# Exploring a minibinder interface by substitution

The target was a cytochrome c domain-containing protein from Alphaproteobacteria, and the binder was a 73-residue helical minibinder.

Target sequence: MLPIRILVATTFGAALFLSAAQYANAAETPLDTAVATGAHLFATATFGGNGRTCESCHLDGGKAPGQFNDRKLPSLVNAAAIFPRFSRGAGRVVTLEGQVQGCIKGALEGTPPELGSPDLIAITAYLGSIAKGQQVEIGGTPK

Starting binder: MKTAEEVKEELLKELNKMVDNPEEAEEYAEKRLRELAKSGELSKEELSEIYREVLIFPPAYAEDGREERILSS

In silico complex, binder last:
């Protein structure tokens, strides 16, 4: 009585299509890259200024209420949803990008990136990412 | 009789009641600094320092001459 022969099926063909699925899930989009760059700049960049970063005052990546010395600051969770808005200090309507430039120049005493530059785009992409689910209300108030 | 530090502390206390309305806070601070400039209780240098420490929105976006207009009135 010969034992039942197990056919040694070649397993080589089954491995090929798993590779394609794995690579598709690993790819980042250019927007994802900008958001990640923006988060890094928010935490670490001084822009040649006084050593402050955005996160020196805007706590928990801007998701928590902030502090500057003894002055309390609102969170940035809806910041991307409320611009453009009138700025009394500027005497004009200001965009989100303009507000970021102003904070870099004033609070960080740094050199703000220019409008349309990769660094400014990245920071504003990050701020957009934390505003997920917020209602757009231009001219609105911070939460 | 108030020192610059006491004036700054009082101003910050009021501004911290207006965290959710930054335009109201700026209006209040501007009014208070203008009143202090008129009274002469603090020097222009002291008031300029309070202005810069209290208004964290960047001076680069203030209209030209805003600080001087407030402190010289």
């Amino acid at each position: 009585m010969l034992p039942i022969r197990i056919l040694v099926a070649t397993t080589f063909g089954a491995a090929l299509f798993l590779s394609a699925a794995q690579y598709a899930n690993a790819a980042e989009t250019p927007l994802d890259t900008a958001v990640a760059t923006g988060a890094h700049l928010f935490a670490t960049a001084t822009f040649g200024g006084n050593g402050r970063t955005c996160e020196s005052c805007h706590l928990d990546g801007g998701k928590a209420p902030g502090q500057f010395n003894d002055r309390k600051l609102p969170s940035l969770v809806n910041a991307a949803a409320i611009f453009p808005r009138f700025s009394r200090g500027a005497g004009r309507v200001v965009t989100l990008e303009g507000q970021v430039q102003g904070c870099i120049k004033g609070a960080l005493e740094g050199t703000p990136p220019e409008l349309g530059s990769p660094d400014l785009i990245a920071i504003t992409a990050y701020l957009g990412s934390i505003a997920k689910g917020q209602q757009v209300e231009i001219g609105g108030t911070p939460k | 009789m108030k020192t610059a530090e006491e004036v700054k502390e009082e101003l910050l206390k009021e501004l911290n009641k207006m965290v959710d309305n930054p335009e109201e806070a700026e209006e209040y601070a501007e009014k208070r600094l203008r009143e202090l400039a008129k009274s002469g209780e603090l020097s222009k240098e002291e008031l300029s320092e309070i202005y810069r420490e209290v208004l964290i929105f960047p001076p680069a976006y203030a209209e030209d001459g805003r600080e001087e207009r407030i402190l010289s009135s």

The site comprised two stretches of strand and loop, Phe68 to Pro74 and Arg85 to Arg92, a helix around Gly102, and the tail around Pro142. It was rich in arginine, lysine and glycine. In what follows, residues numbered 68 or higher are the target's, and the rest are the binder's.

Every structure and every gain, loss or tie in binding was computed rather than measured.

## 1. I56A and P58E

I56A with P58E was predicted to bind about as well as the starting design. Both loop residues had only grazed the target. Ala56 stayed peripheral, while Glu58 formed a salt bridge with target Arg71 and neighbouring contacts rearranged. The new charge pair brought no net benefit, so the start remained the running best.

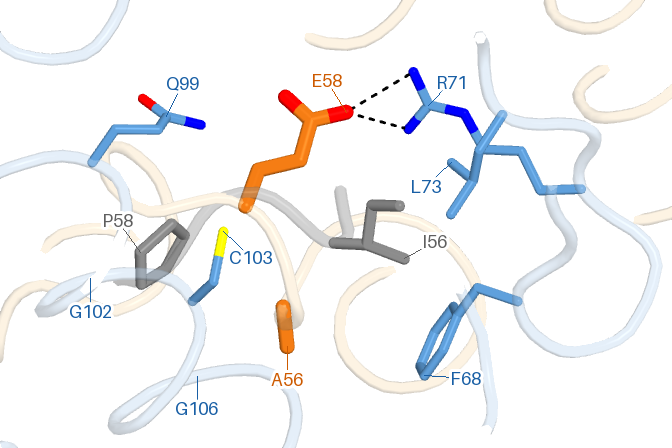
P58E and I56A near target Phe68, Arg71 and Gly106, with old side chains gray, new ones orange and target residues blue. Throughout, dashed lines are the polar contacts of just the one model drawn; the discussion ignores those that don't recur across predictions.

## 2. F57Y and Y61F

The computed verdict on F57Y with Y61F was neutral. Loop residue 57 moved from target Gln99 to Arg71, Leu73 and Pro74. Phe61 changed some packing partners but kept the backbone hydrogen bond to target Ala90, which needs no side-chain hydroxyl. Neither substitution was kept.

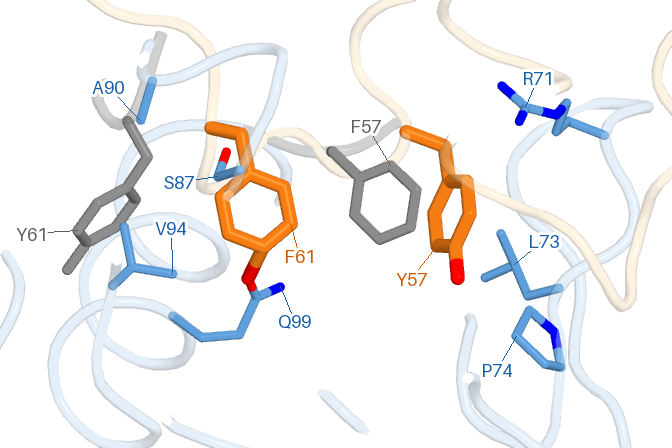
Y61F and F57Y near target Arg71, Ala90 and Gln99, with the old binder laid onto the new pose.

## 3. E23R, E27D and V54A

In predicted binding, the E23R, E27D and V54A variant was impaired. In the binder's second helix, Glu23 had paired with target Arg85 and Glu27 had rested against Arg88, while Val54 in the third bonded to Arg71 through its backbone. The variant could not be placed reliably. Repulsion between Arg23 and Arg85 was one possible cause.

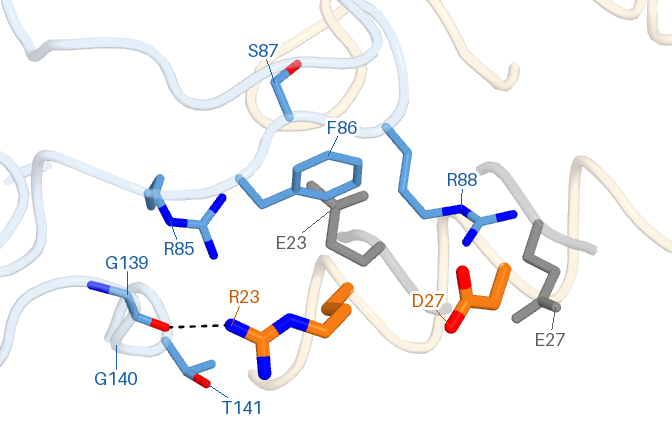
E23R and E27D beside target Arg85 and Arg88.

## 4. N16G and E53L

Versus the running best, N16G with E53L was expected to bind far worse. Asn16, in the first helix, had hydrogen-bonded to the backbone of target Asp70 and Lys72, whereas Glu53 only brushed Phe68. No dependable complex emerged. Glycine lacks the amide for those bonds and tends to loosen helices, which may have contributed.

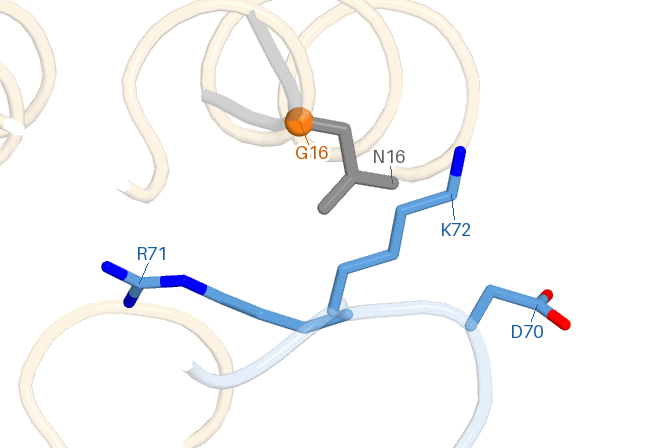
N16G near target Asp70, Arg71 and Lys72, with the variant laid onto the earlier pose.

## 5. L55I and P58E

L55I with P58E was annotated as neutral for predicted affinity. Loop residue 55 stayed at the fringe. This time Glu58 hydrogen-bonded to target Ser87, and binder Glu26 paired with Arg71. Having found different partners in two variants, Glu58 seemed to lack a settled role. The running best stood.

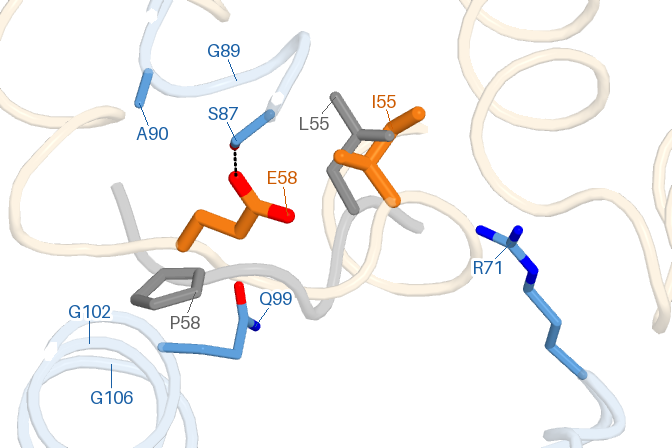
P58E and L55I near target Arg71, Ser87 and Gly89.

## 6. N16S and V19I

N16S with V19I was worth a look because it sharply impaired predicted binding. Val19, in the loop following Asn16, had nestled against target Lys72, Leu73 and Pro74. The variant's placement was uncertain. Serine may have been too short for the bonds asparagine made, or isoleucine too bulky for its niche.

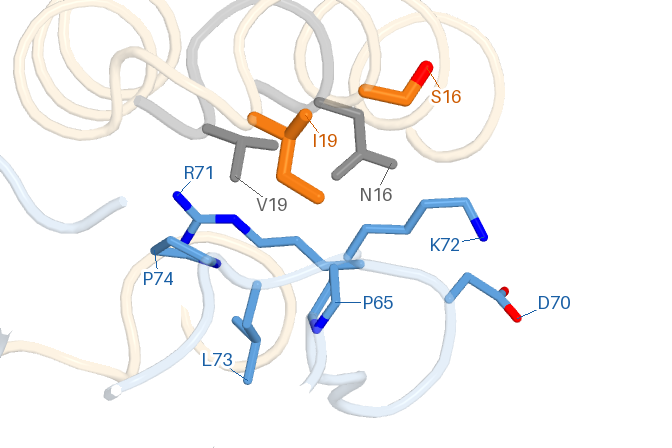
V19I and N16S along target Asp70 to Pro74.

## 7. N16W and D20W

For N16W with D20W, the computed verdict was a large loss. Loop residue Asp20 had only skimmed target Thr141 and Pro142, and neither tryptophan could be positioned with confidence. Every replacement of Asn16 had now accompanied a steep drop, suggesting that its compact amide mattered, although it was never changed alone.

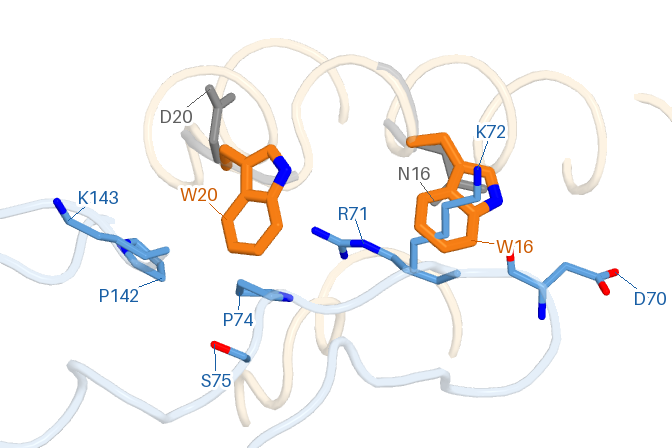
N16W and D20W near target Asp70, Lys72 and Pro142, with the variant laid onto the earlier pose.

## 8. E23D, E27M and I56M

Modelled binding of the E23D, E27M and I56M variant was essentially unchanged. Asp23 preserved the salt bridge to target Arg85, Met27 still lay against Arg88, and Met56 found no lasting partner. Position 27 apparently did not require a charge. None was carried forward.

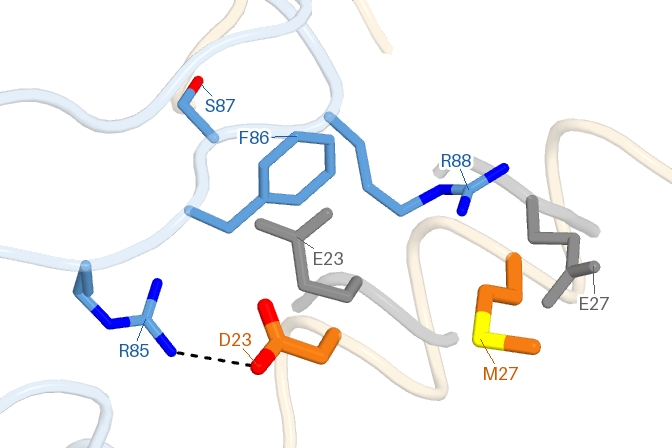
E23D and E27M beside target Arg85 and Arg88.

## 9. V19M and A25D

Compared with the running best, V19M with A25D was predicted to bind worse. The new contacts could not be established. Methionine may have crowded the target patch from Lys72 to Pro74, or aspartate may have disturbed the second helix, where Ala25 had scarcely reached Arg71.

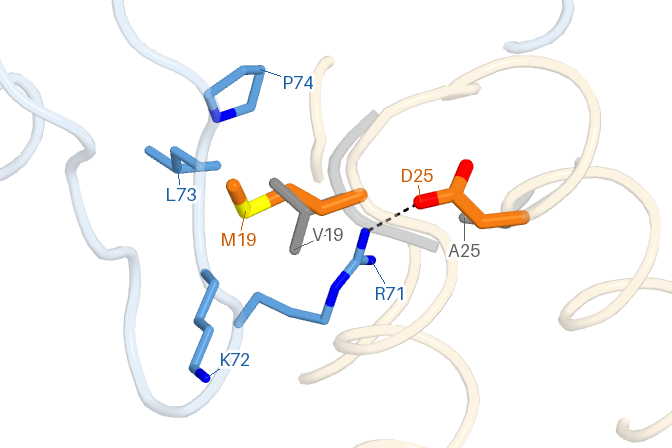
V19M and A25D near target Arg71 to Pro74.

## 10. E23A, E26Q and E53D

The prediction labelled E23A, E26Q and E53D together as affinity-reducing. Glu23 had paired with target Arg85, Glu26 had contacted Arg88 and Gly89, and Glu53 had been marginal. No trustworthy arrangement resulted, but removing two negative charges opposite an arginine-rich surface plausibly weakened attraction.

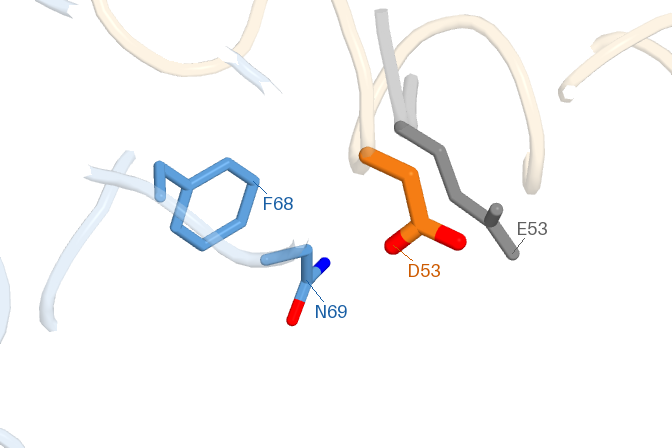
E53D beside target Phe68 and Asn69.

## 11. L55S, I56V and Y61M

L55S, I56V and Y61M merited a look because together they improved predicted binding. Ser55 stayed peripheral, but Val56 settled against target Arg71 and Leu73, where isoleucine had made little contact. Met61 gave up the backbone bond to Ala90 and lay on Gly102 and Cys103, while binder Glu63 gained contact with Ala90 and Gly91.

Slimmer side chains may have let the loop fit more closely. All three substitutions entered the running best.

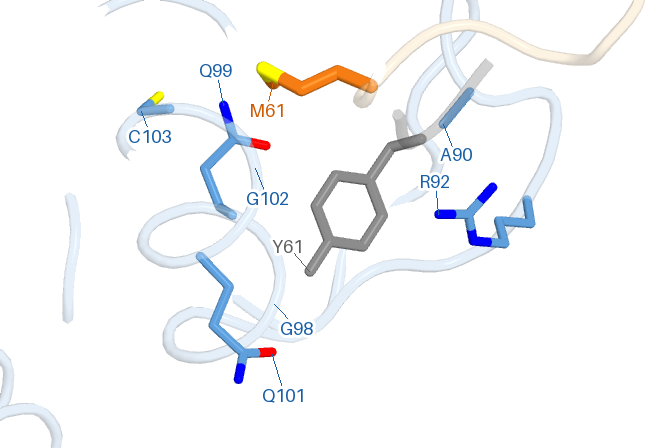
Y61M near target Ala90, Gly102 and Cys103.

## 12. D20E and E23N

The computed verdict on D20E with E23N was a large gain. The longer Glu20 reached target Lys143, whereas aspartate had only brushed the tail. Asn23 lost the Arg85 salt bridge, kept a hydrogen bond to the backbone of Arg88, and added one to that of Phe86.

An amide both donates and accepts hydrogen bonds, which may suit exposed backbone, although neither substitution was tested alone. Both were carried forward.

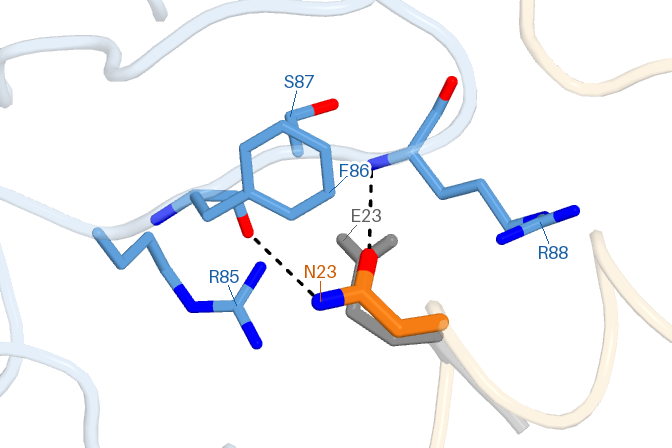
E23N beside target Arg85, Phe86 and Arg88.

## 13. P22A, N23E and E26A

Predicted binding of the P22A, N23E and E26A variant was severely impaired. In the running best, Pro22 touched target Pro142, Asn23 bonded to the target backbone, and Glu26 formed a salt bridge with Arg71. The variant had no reliable binding geometry, perhaps because three anchors on one helix changed together.

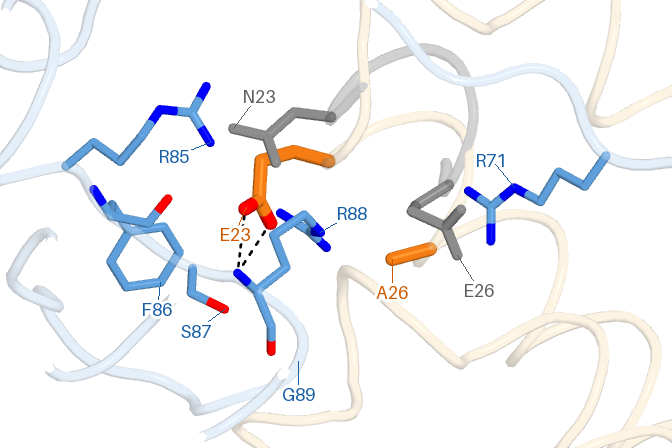
N23E and E26A near target Arg71, Phe86 and Arg88.

## 14. E27G and A62Q

Against the running best, E27G with A62Q was modelled as binding worse. Gln62, like alanine, hardly engaged the target loop. Gly27 surrendered most contact with target Arg88, the Glu26 salt bridge disappeared, and binder Arg66 approached the like-charged Arg88. Since methionine had been tolerated earlier, position 27 probably needed side-chain bulk or helix stability.

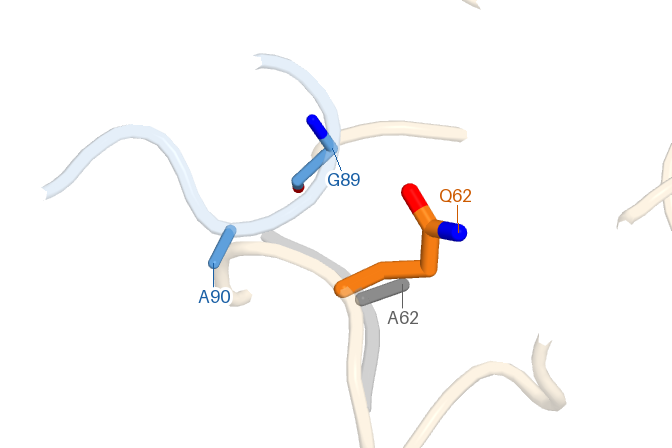
A62Q beside target Gly89 and Ala90.

## 15. V19I, E30I and V56N

The computed annotation for V19I, E30I and V56N was strongly affinity-reducing. The binder shifted, and Ile19 retained target Lys72 but lost Leu73 and Pro74. In the second helix, Ile30 could not reproduce glutamate's salt bridge to Arg88, which now lay near binder Arg34. Polar Asn56 abandoned valine's contacts with Phe68 and Arg71. Any of these could have contributed.

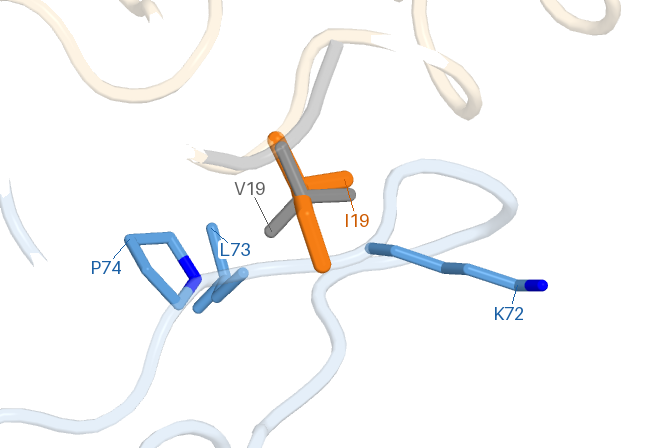
V19I beside target Lys72, Leu73 and Pro74.

## 16. E20D, E26M and E30L

E20D, E26M and E30L deserved attention because they greatly weakened predicted binding. Asp20 only grazed target Lys143, while Met26 and Leu30 forfeited the salt bridges to Arg71 and Arg88. Binder Arg34 again sat close to Arg88. Hydrophobic side chains seemed a poor replacement for acids facing these arginines.

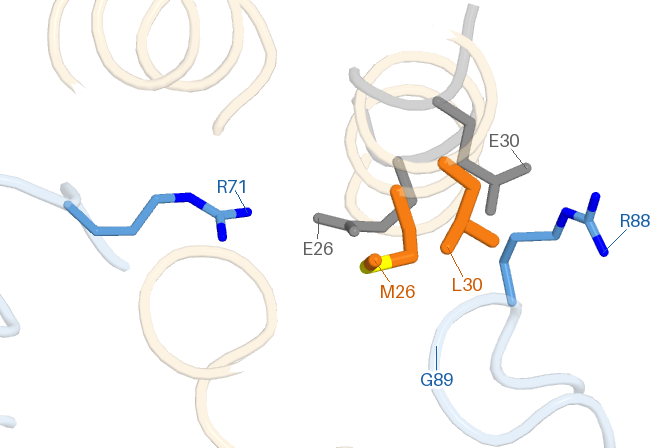
E26M and E30L near target Arg71, Arg88 and Gly89.

## What this target wants

The best design combined D20E, E23N, L55S, I56V and Y61M. It was predicted to bind far better than the start, with a confidently modelled interface.

Final binder: MKTAEEVKEELLKELNKMVENPNEAEEYAEKRLRELAKSGELSKEELSEIYREVSVFPPAMAEDGREERILSS

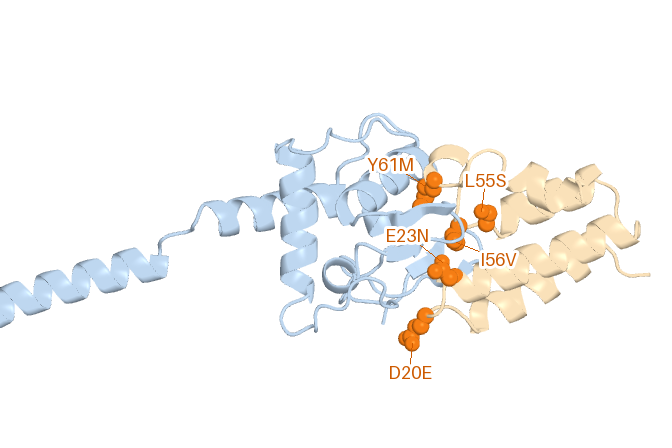
The final complex, with the target pale blue, the binder pale orange and side chains that differ from the start as orange spheres.

The predictions favored amides at binder positions 16 and 23 to hydrogen-bond with the target backbone, and glutamates at 26 and 30 to pair with target Arg71 and Arg88. They also favored compact valines at 19 and 56, methionine at 61 against the target helix, and enough reach at 20 and 27 to meet Lys143 and Arg88.

They disfavored replacing Asn16, enlarging Val19, putting glycine in the contacting helices, and removing the acids at 26 and 30. Because substitutions always came in groups, these preferences for individual positions remained inferences.